# A two-helix minibinder against an ELKS/Rab6-interacting/CAST family protein

The binder covers a two-part surface on this *Ornithobacterium rhinotracheale* protein: an N-terminal region of hydrophobic patches edged by acidic residues, and one leucine-rich face of a long helix.

Target: MKNILSNIKERVLYLSENVEVTKQEFFRKIGITYGNFTGKKKERPLNSDAIENILLIYPETNPEWLLTGKGEMLKTPAKQEEPTQQVAEPIAIYQKAPIPPVPSHWERQVASLQKEVAYLQRENQHLQEWLKDKDKVIKALEEKESRRIQELEEEIARLTQENHAIKSQPQNRKTG

Starting binder: NSHSYAEFAKEQAEAQELLKEIFDRIVKAGRKGSPERQERAIEILRKIVKIMRELKNEAAEAAQ

This is the structural model for those sequences.
């Protein structure tokens, strides 16, 4: 699971074969050329515009599958939105007055979600910095260990050289 | 392993950045949408937040 967003372009190609009559019509509707899925561009990340369009234009698409590969490609119409079904009867007695047509519900829901996103972004930034520091610490420890080994090897070489120089010293042999 | 943590962090940052971009664009599109589109957008936004939460949890597990 290297990157949960990897292979999105492959999943988009698979989706294109299952939600429209032709791939050409699919790509026309989402506003992206098929060329983004071939050649050198195939390896470039899919931008957020394309993903937004897919999810909004093809509402049967499972966003979790598209973004992560987990789950099924298409939503099951009967089961996947079960909680939304059960909320259909909340409190008719509170709804004598029409709900304001302006998006007060929309604004509240979005603000709540935006607050959670900000929290998750801060948490993730801290974790990412820690993970990068962990890598640097491990690398520094490996370099320190390598340097210690090199120092020992140099010391062994020096002692070996001294031993040979002692054996080769001509002055020590004349007294004998 | 050391290359694994650095690359994992990079992939996590890219994923979070993309998810945030998608979130913001759907908010923008939903703001001007019909009530039906707004309800659909809210469901998608909730799933995006769920995915971001799962990413954070994966990063927290790797940090241990």
């Amino acid at each position: 699971m290297k990157n949960i967003l990897s292979n999105i372009k492959e999943r988009v190609l698979y989706l294109s074969e299952n939600v429209e009559v032709t791939k050409q019509e699919f790509f026309r509707k989402i506003g992206i050329t098929y060329g983004n899925f071939t050649g050198k561009k195939k390896e470039r990340p899919l931008n957020s515009d394309a993903i937004e369009n897919i999810l909004l234009i093809y509402p049967e698409t499972n966003p979790e599958w598209l973004l992560t590969g987990k789950g099924e490609m298409l939503k099951t119409p009967a089961k996947q939105e079960e909680p939304t079904q059960q909320v259909a009867e909340p409190i008719a007695i509170y709804q004598k007055a029409p709900i304001p047509p302006v998006p007060s519900h929309w604004e509240r829901q979005v603000a709540s979600l935006q607050k959670e996103v900000a929290y998750l972004q801060r948490e993730n930034q801290h974790l990412q910095e820690w993970l990068k520091d962990k890598d640097k610490v491990i690398k520094a420890l490996e370099e320190k260990e390598s340097r210690r080994i090199q120092e020992l090897e140099e010391e062994i070489a020096r002692l070996t050289q001294e031993n040979h120089a002692i054996k080769s010293q001509p002055q020590n042999r004349k007294t004998g | 392993n050391s290359h694994s943590y650095a690359e994992f962090a990079k992939e996590q940052a890219e994923a979070q950045e993309l998810l945030k971009e998608i979130f913001d664009r759907i908010v923008k599109a939903g703001r001007k949408g019909s009530p039906e589109r707004q309800e659909r957008a809210i469901e998608i936004l909730r799933k995006i937040v769920k995915i971001m939460r799962e990413l954070k949890n994966e990063a927290a597990e790797a940090a241990q």

All structures and binding changes here are computed, not measured. Each step makes swaps in the template, the best binder so far. Target residues are marked as such; all others are the binder's.

## The N-terminal tip and second helix

Step 1 puts aspartate in place of Tyr5 and leucine in place of Phe23, Gln38 and Glu58. Tyr5 lies against target Leu131 and Ile138, Phe23 against target Leu113 and Val117, and Gln38 against target Trp106; Glu58 grazes target Met1. The variant is predicted to be strongly affinity-reducing. No reliable pose emerges, perhaps because two aromatic contacts go together.

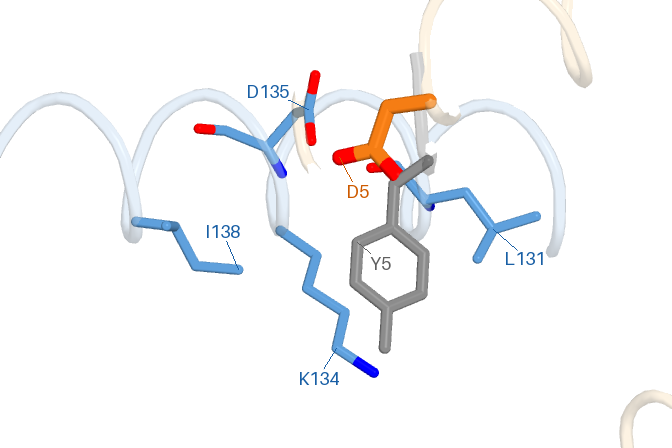
Aspartate in place of Tyr5, overlaid on the earlier pose by target Leu131, Lys134, Asp135 and Ile138 (old side chain gray, new orange, target blue). Only one of the repeated predictions is pictured each time, with dashes for its possible hydrogen bonds; the description keeps to bonds found in a majority of the models.

Step 2 puts phenylalanine in place of Tyr5, proline in place of Glu43, valine in place of Met52 and isoleucine in place of Leu55. The latter three touch target Lys75, Val117 and Ile4, respectively. The modelled complex seems more loosely bound. Phe5 keeps tyrosine's packing, but the pose shifts, and Pro43 loses a salt bridge and probably strains the helix.

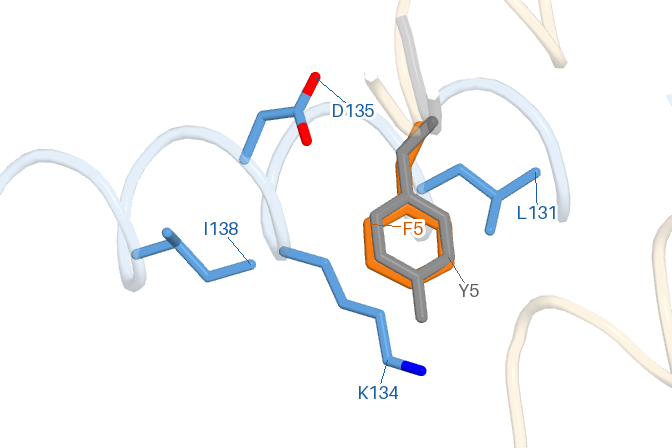
Phenylalanine in place of Tyr5, by target Leu131 and Ile138.

Step 3 puts glycine in place of Leu19, serine in place of Arg46, isoleucine in place of Met52 and arginine in place of Leu55. Leu19 has no lasting contact; Arg46 hydrogen-bonds to target Gln109. According to the prediction, the binder holds the target less well. That bond disappears, Arg55 finds no partner and the pose moves. Glycine may also destabilize the helix.

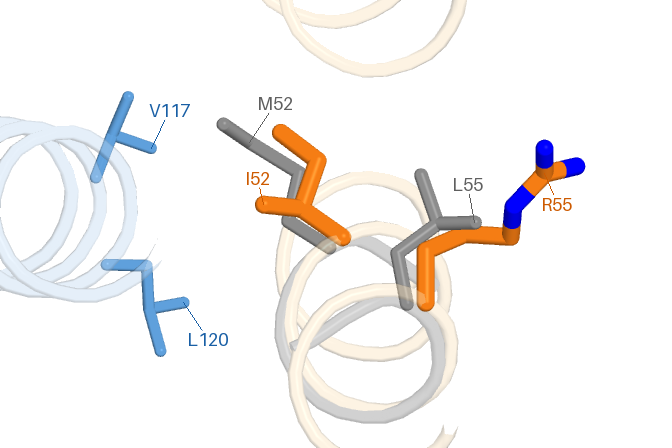
Isoleucine and arginine in place of Met52 and Leu55, with target Val117 and Leu120.

Step 4 puts phenylalanine in place of Glu11, which grazes target Lys2 and Asn3, and serine in place of the unengaged Glu14. The computed change is affinity-reducing. Phe11 reaches target Ile4, but contacts with target Leu5, Thr68 and Lys75 lapse elsewhere, plausibly outweighing that gain.

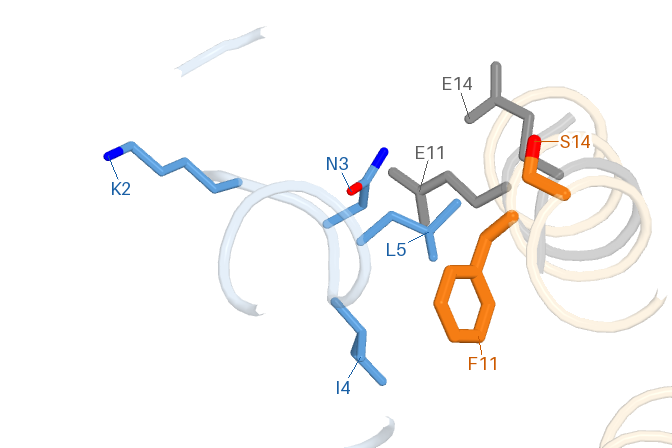
Phenylalanine and serine in place of Glu11 and Glu14, with target Lys2 through Leu5.

Step 5 puts lysine in place of Ser2, a free loop residue, and asparagine in place of Glu21, which skims target Ser48. The modelled complex seems about as tightly bound, and the template stays. Neither new residue adds a contact, which may be why.

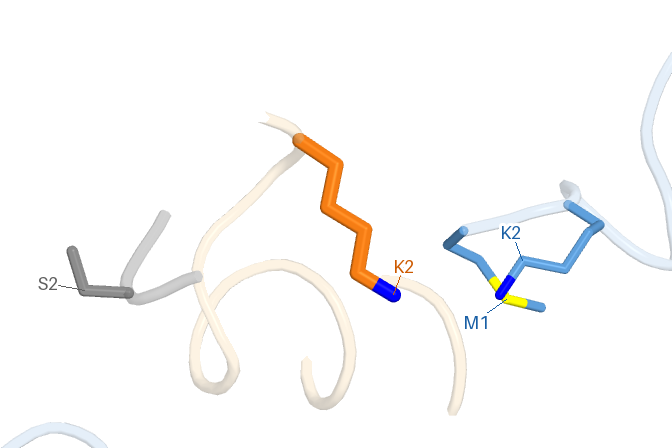
Lysine in place of Ser2, with target Met1 and Lys2.

Step 6 puts proline in place of Met52, against target Val117, and leucine in place of Ala60, against target Leu127. The predicted hold is far worse. Both new residues still touch the target, so the likelier cause is mid-helix proline, which cannot donate a backbone hydrogen bond.

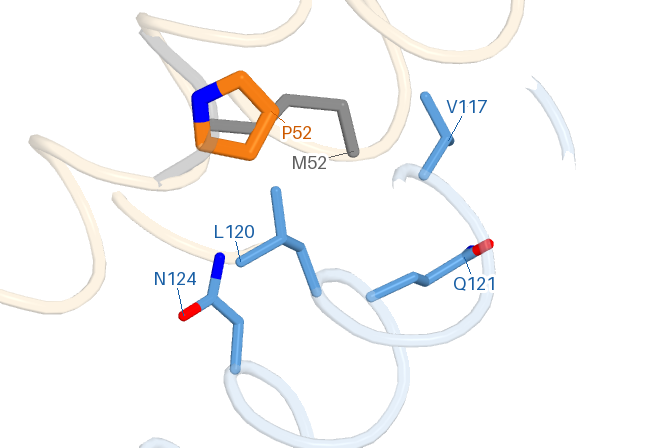
Proline in place of Met52, by target Val117, Leu120 and Asn124.

Step 7 puts tyrosine in place of Glu11, tryptophan in place of Arg37 and lysine in place of Val49 and Ile51. The first two make glancing contacts; Val49 meets target Leu113 and Glu116, and Ile51 meets target Leu67 and Thr68. The variant is predicted to reduce affinity. Lys49 forms a salt bridge with target Glu116, but the other three disengage and the pose shifts. A charge probably suits Ile51's patch poorly.

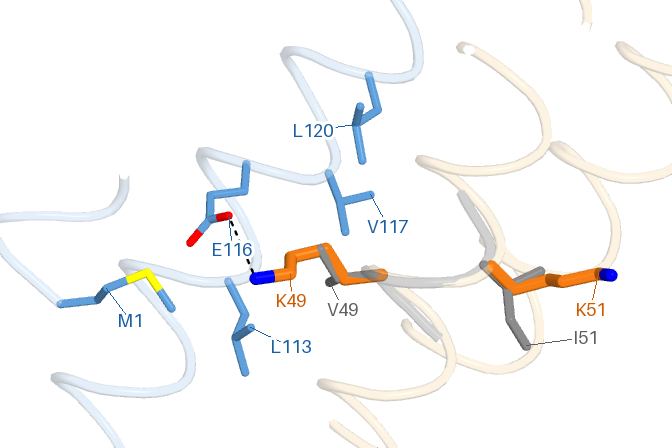
Lysines in place of Val49 and Ile51, with target Leu113, Glu116 and Val117.

## Around target Trp106

Step 8 puts asparagine in place of the free Ser2 and alanine in place of Arg31, which brushes target Trp106. The modelled complex seems about as tight, so the template stays. Ala31 settles against the tryptophan while Ala6 loses a backbone hydrogen bond, changes that may cancel.

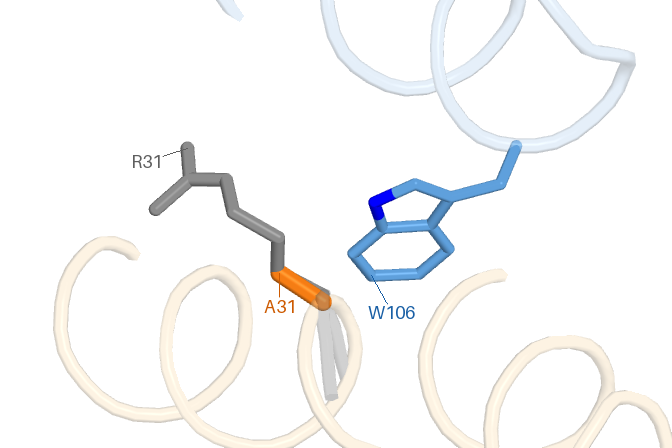
Alanine in place of Arg31, by target Trp106.

Step 9 puts leucine in place of Ile42, which rests on target Trp106 and Gln109. According to the prediction, the binder holds the target better, and it becomes the template. Leu42 keeps both partners, while Arg25 and Ile26 gain packing against target Glu52 and Leu56. Leucine, branching farther from the backbone, may suit both the helix and this surface better.

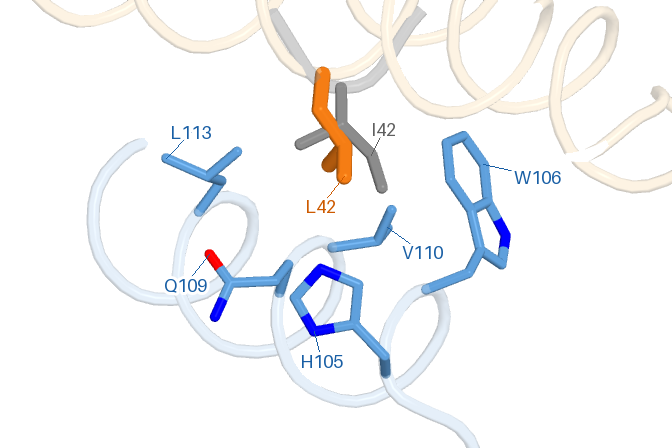
Leucine in place of Ile42, by target Trp106 and Gln109.

## The first helix and its neighbors

Step 10 puts tyrosine in place of Ile22, against target Ser48 and Ile51, and glutamate in place of Ala29, which grazes target Glu52 and Leu56. The computed change is affinity-reducing. Neither replacement keeps a stable contact. Tyrosine may be too bulky, and target Glu52 may repel the glutamate.

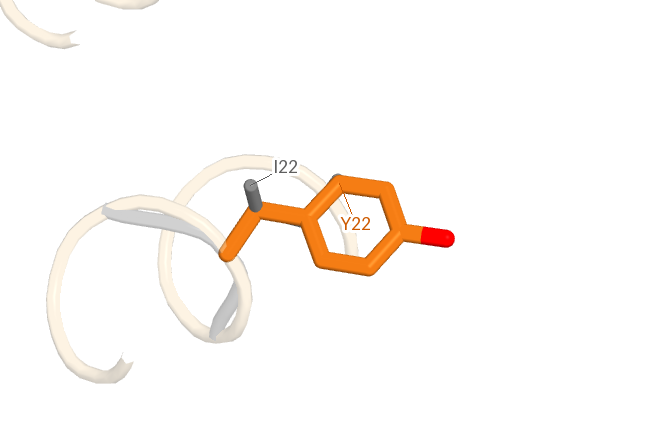
Tyrosine in place of Ile22, with no target residue near enough to draw.

Step 11 puts aspartate in place of Leu18, phenylalanine in place of Ala29, methionine in place of Gln38 and glutamine in place of Lys56. Leu18 touches target Leu5; Lys56 spans target Leu120, Glu123 and Leu127. The modelled complex seems looser. In a shifted pose, Phe29 and Met38 find new partners, but Asp18 has none and Gln56 leaves target Leu127. Lost packing around target Leu5 may be the cost.

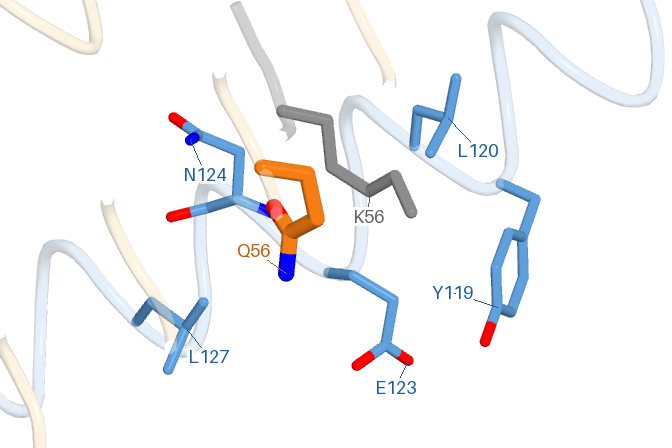
Glutamine in place of Lys56, by target Leu120, Glu123 and Asn124.

Step 12 puts leucine in place of both Tyr5, on the long target helix, and Glu11, now against target Met1 and Asn3. The binder is predicted to hold the target less well. Leu11 retains target Met1, but binder Leu5 misses target Leu131 and Ile138, suggesting that the ring's reach matters.

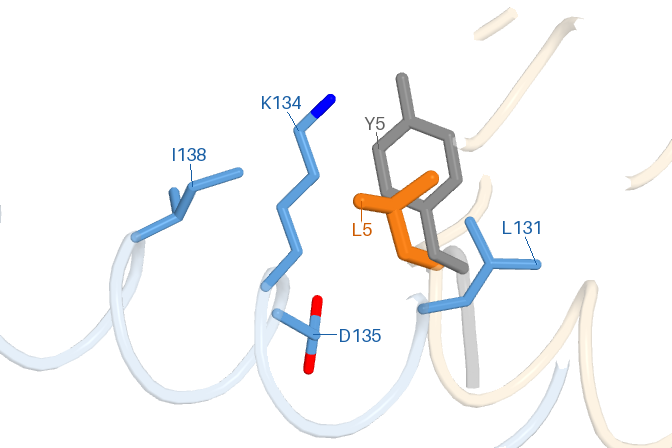
Leucine in place of Tyr5, with target Leu131 and Ile138.

Step 13 puts glutamate in place of Ala6, which skims target Lys132 and Asp135, and of Arg31, beside target Trp106. The expected effect is affinity-reducing. Glu6 leans on target Lys132 but sits near target Asp135, where like charges probably repel. Glu31 remains marginal.

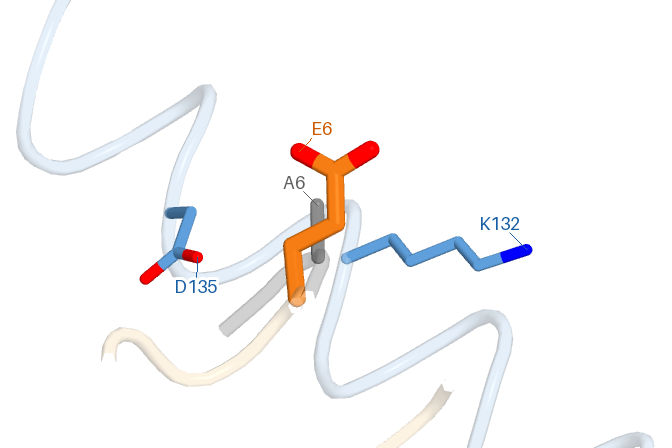
Glutamate in place of Ala6, by target Lys132 and Asp135.

## The C-terminal end and both faces of the second helix

Step 14 puts asparagine in place of Ala15, on target Leu5, and glutamine in place of Ala59, on target Leu127. The modelled complex seems more tightly bound, and both swaps join the template. Asn15 adds a hydrogen bond to target Asn3, and Gln59 extends to target Leu131. Both keep the alanines' contacts, and either could explain the gain.

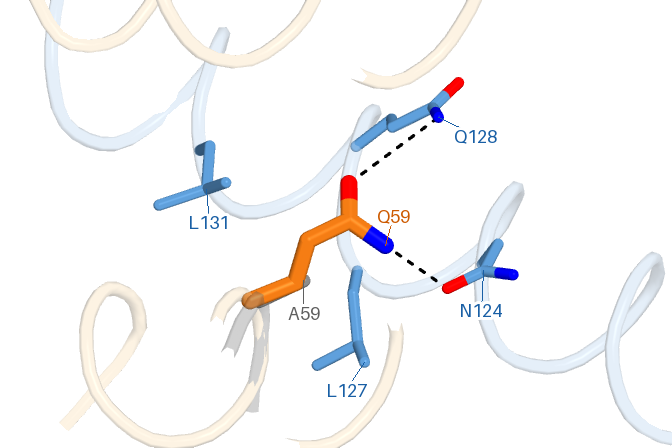
Glutamine in place of Ala59, by target Leu127 and Leu131.

Step 15 puts leucine in place of Glu11 and Ala63, valine in place of Lys47 and isoleucine in place of Leu55. Glu11 grazes target Asn3, Ala63 meets target Trp130 and Leu131, Lys47 target Pro63, and Leu55 target Ile4. The predicted hold improves, and all four carry forward. Leu11 settles on target Asn3, Val47 adds target Glu64 and Leu63 adds target Leu127, while Ile55 makes only light contact. Broader packing may be responsible, though no swap is isolated, and Leu11 and Ile55 also appear in losing variants.

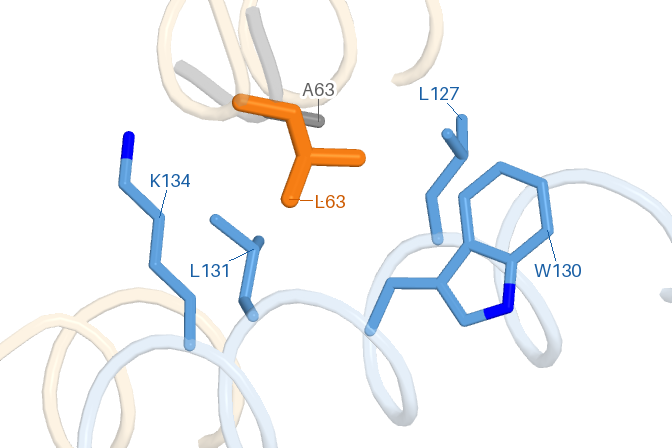
Leucine in place of Ala63, by target Leu127, Trp130 and Leu131.

Step 16 puts tyrosine in place of Arg40, phenylalanine in place of Leu42, threonine in place of Val49 and lysine in place of Glu54. Arg40 hydrogen-bonds to the target backbone at Leu55, Pro59 and Thr61, Leu42 and Val49 line the long target helix, and Glu54 pairs with target Lys70. Predicted affinity falls sharply. Tyr40 loses the bond to target Thr61, and Lys54 pairs with target Glu64 but nears target Lys70. Phe42 and Thr49 broaden their packing, so the contacts do not explain so large a drop.

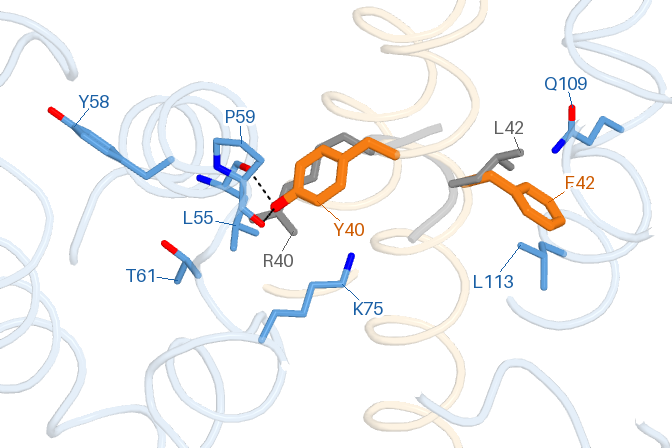
Tyrosine and phenylalanine in place of Arg40 and Leu42, with target Pro59, Thr61 and Gln109.

## The whole interface

The best design is the template from step 15, which includes the swaps of steps 9 and 14. It is predicted to bind far better than the start, with a confidently modelled interface.

Final binder: NSHSYAEFAKLQAENQELLKEIFDRIVKAGRKGSPERQERALEILRVIVKIMREIKNEQAEALQ

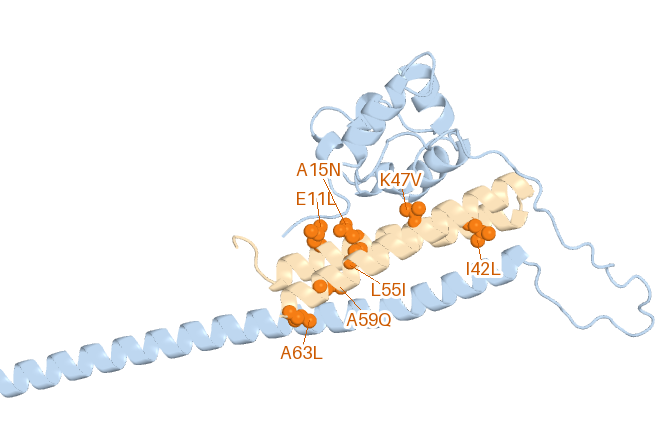
The final complex, with target pale blue, binder pale orange and changed side chains as orange spheres.

Along the long target helix, the predictions favor a largely hydrophobic stripe: an aromatic ring at binder position 5, leucine at 42 against target Trp106, and Phe23, Val49 and Met52 between them. Only Leu42's benefit is shown in isolation. Against the N-terminal region, the favored design keeps aliphatic Leu18, Ile22 and Ile51, while Arg40 bonds to the target backbone and Arg25, Glu43 and Lys50 form salt bridges.

The predictions also favor combinations that extend existing alanine contacts, with amides at binder positions 15 and 59 and leucine at 63. They disfavor variants carrying helical proline or glycine, charges at positions 5, 18 or 51, a bulky ring at 22, or an acid beside target Asp135.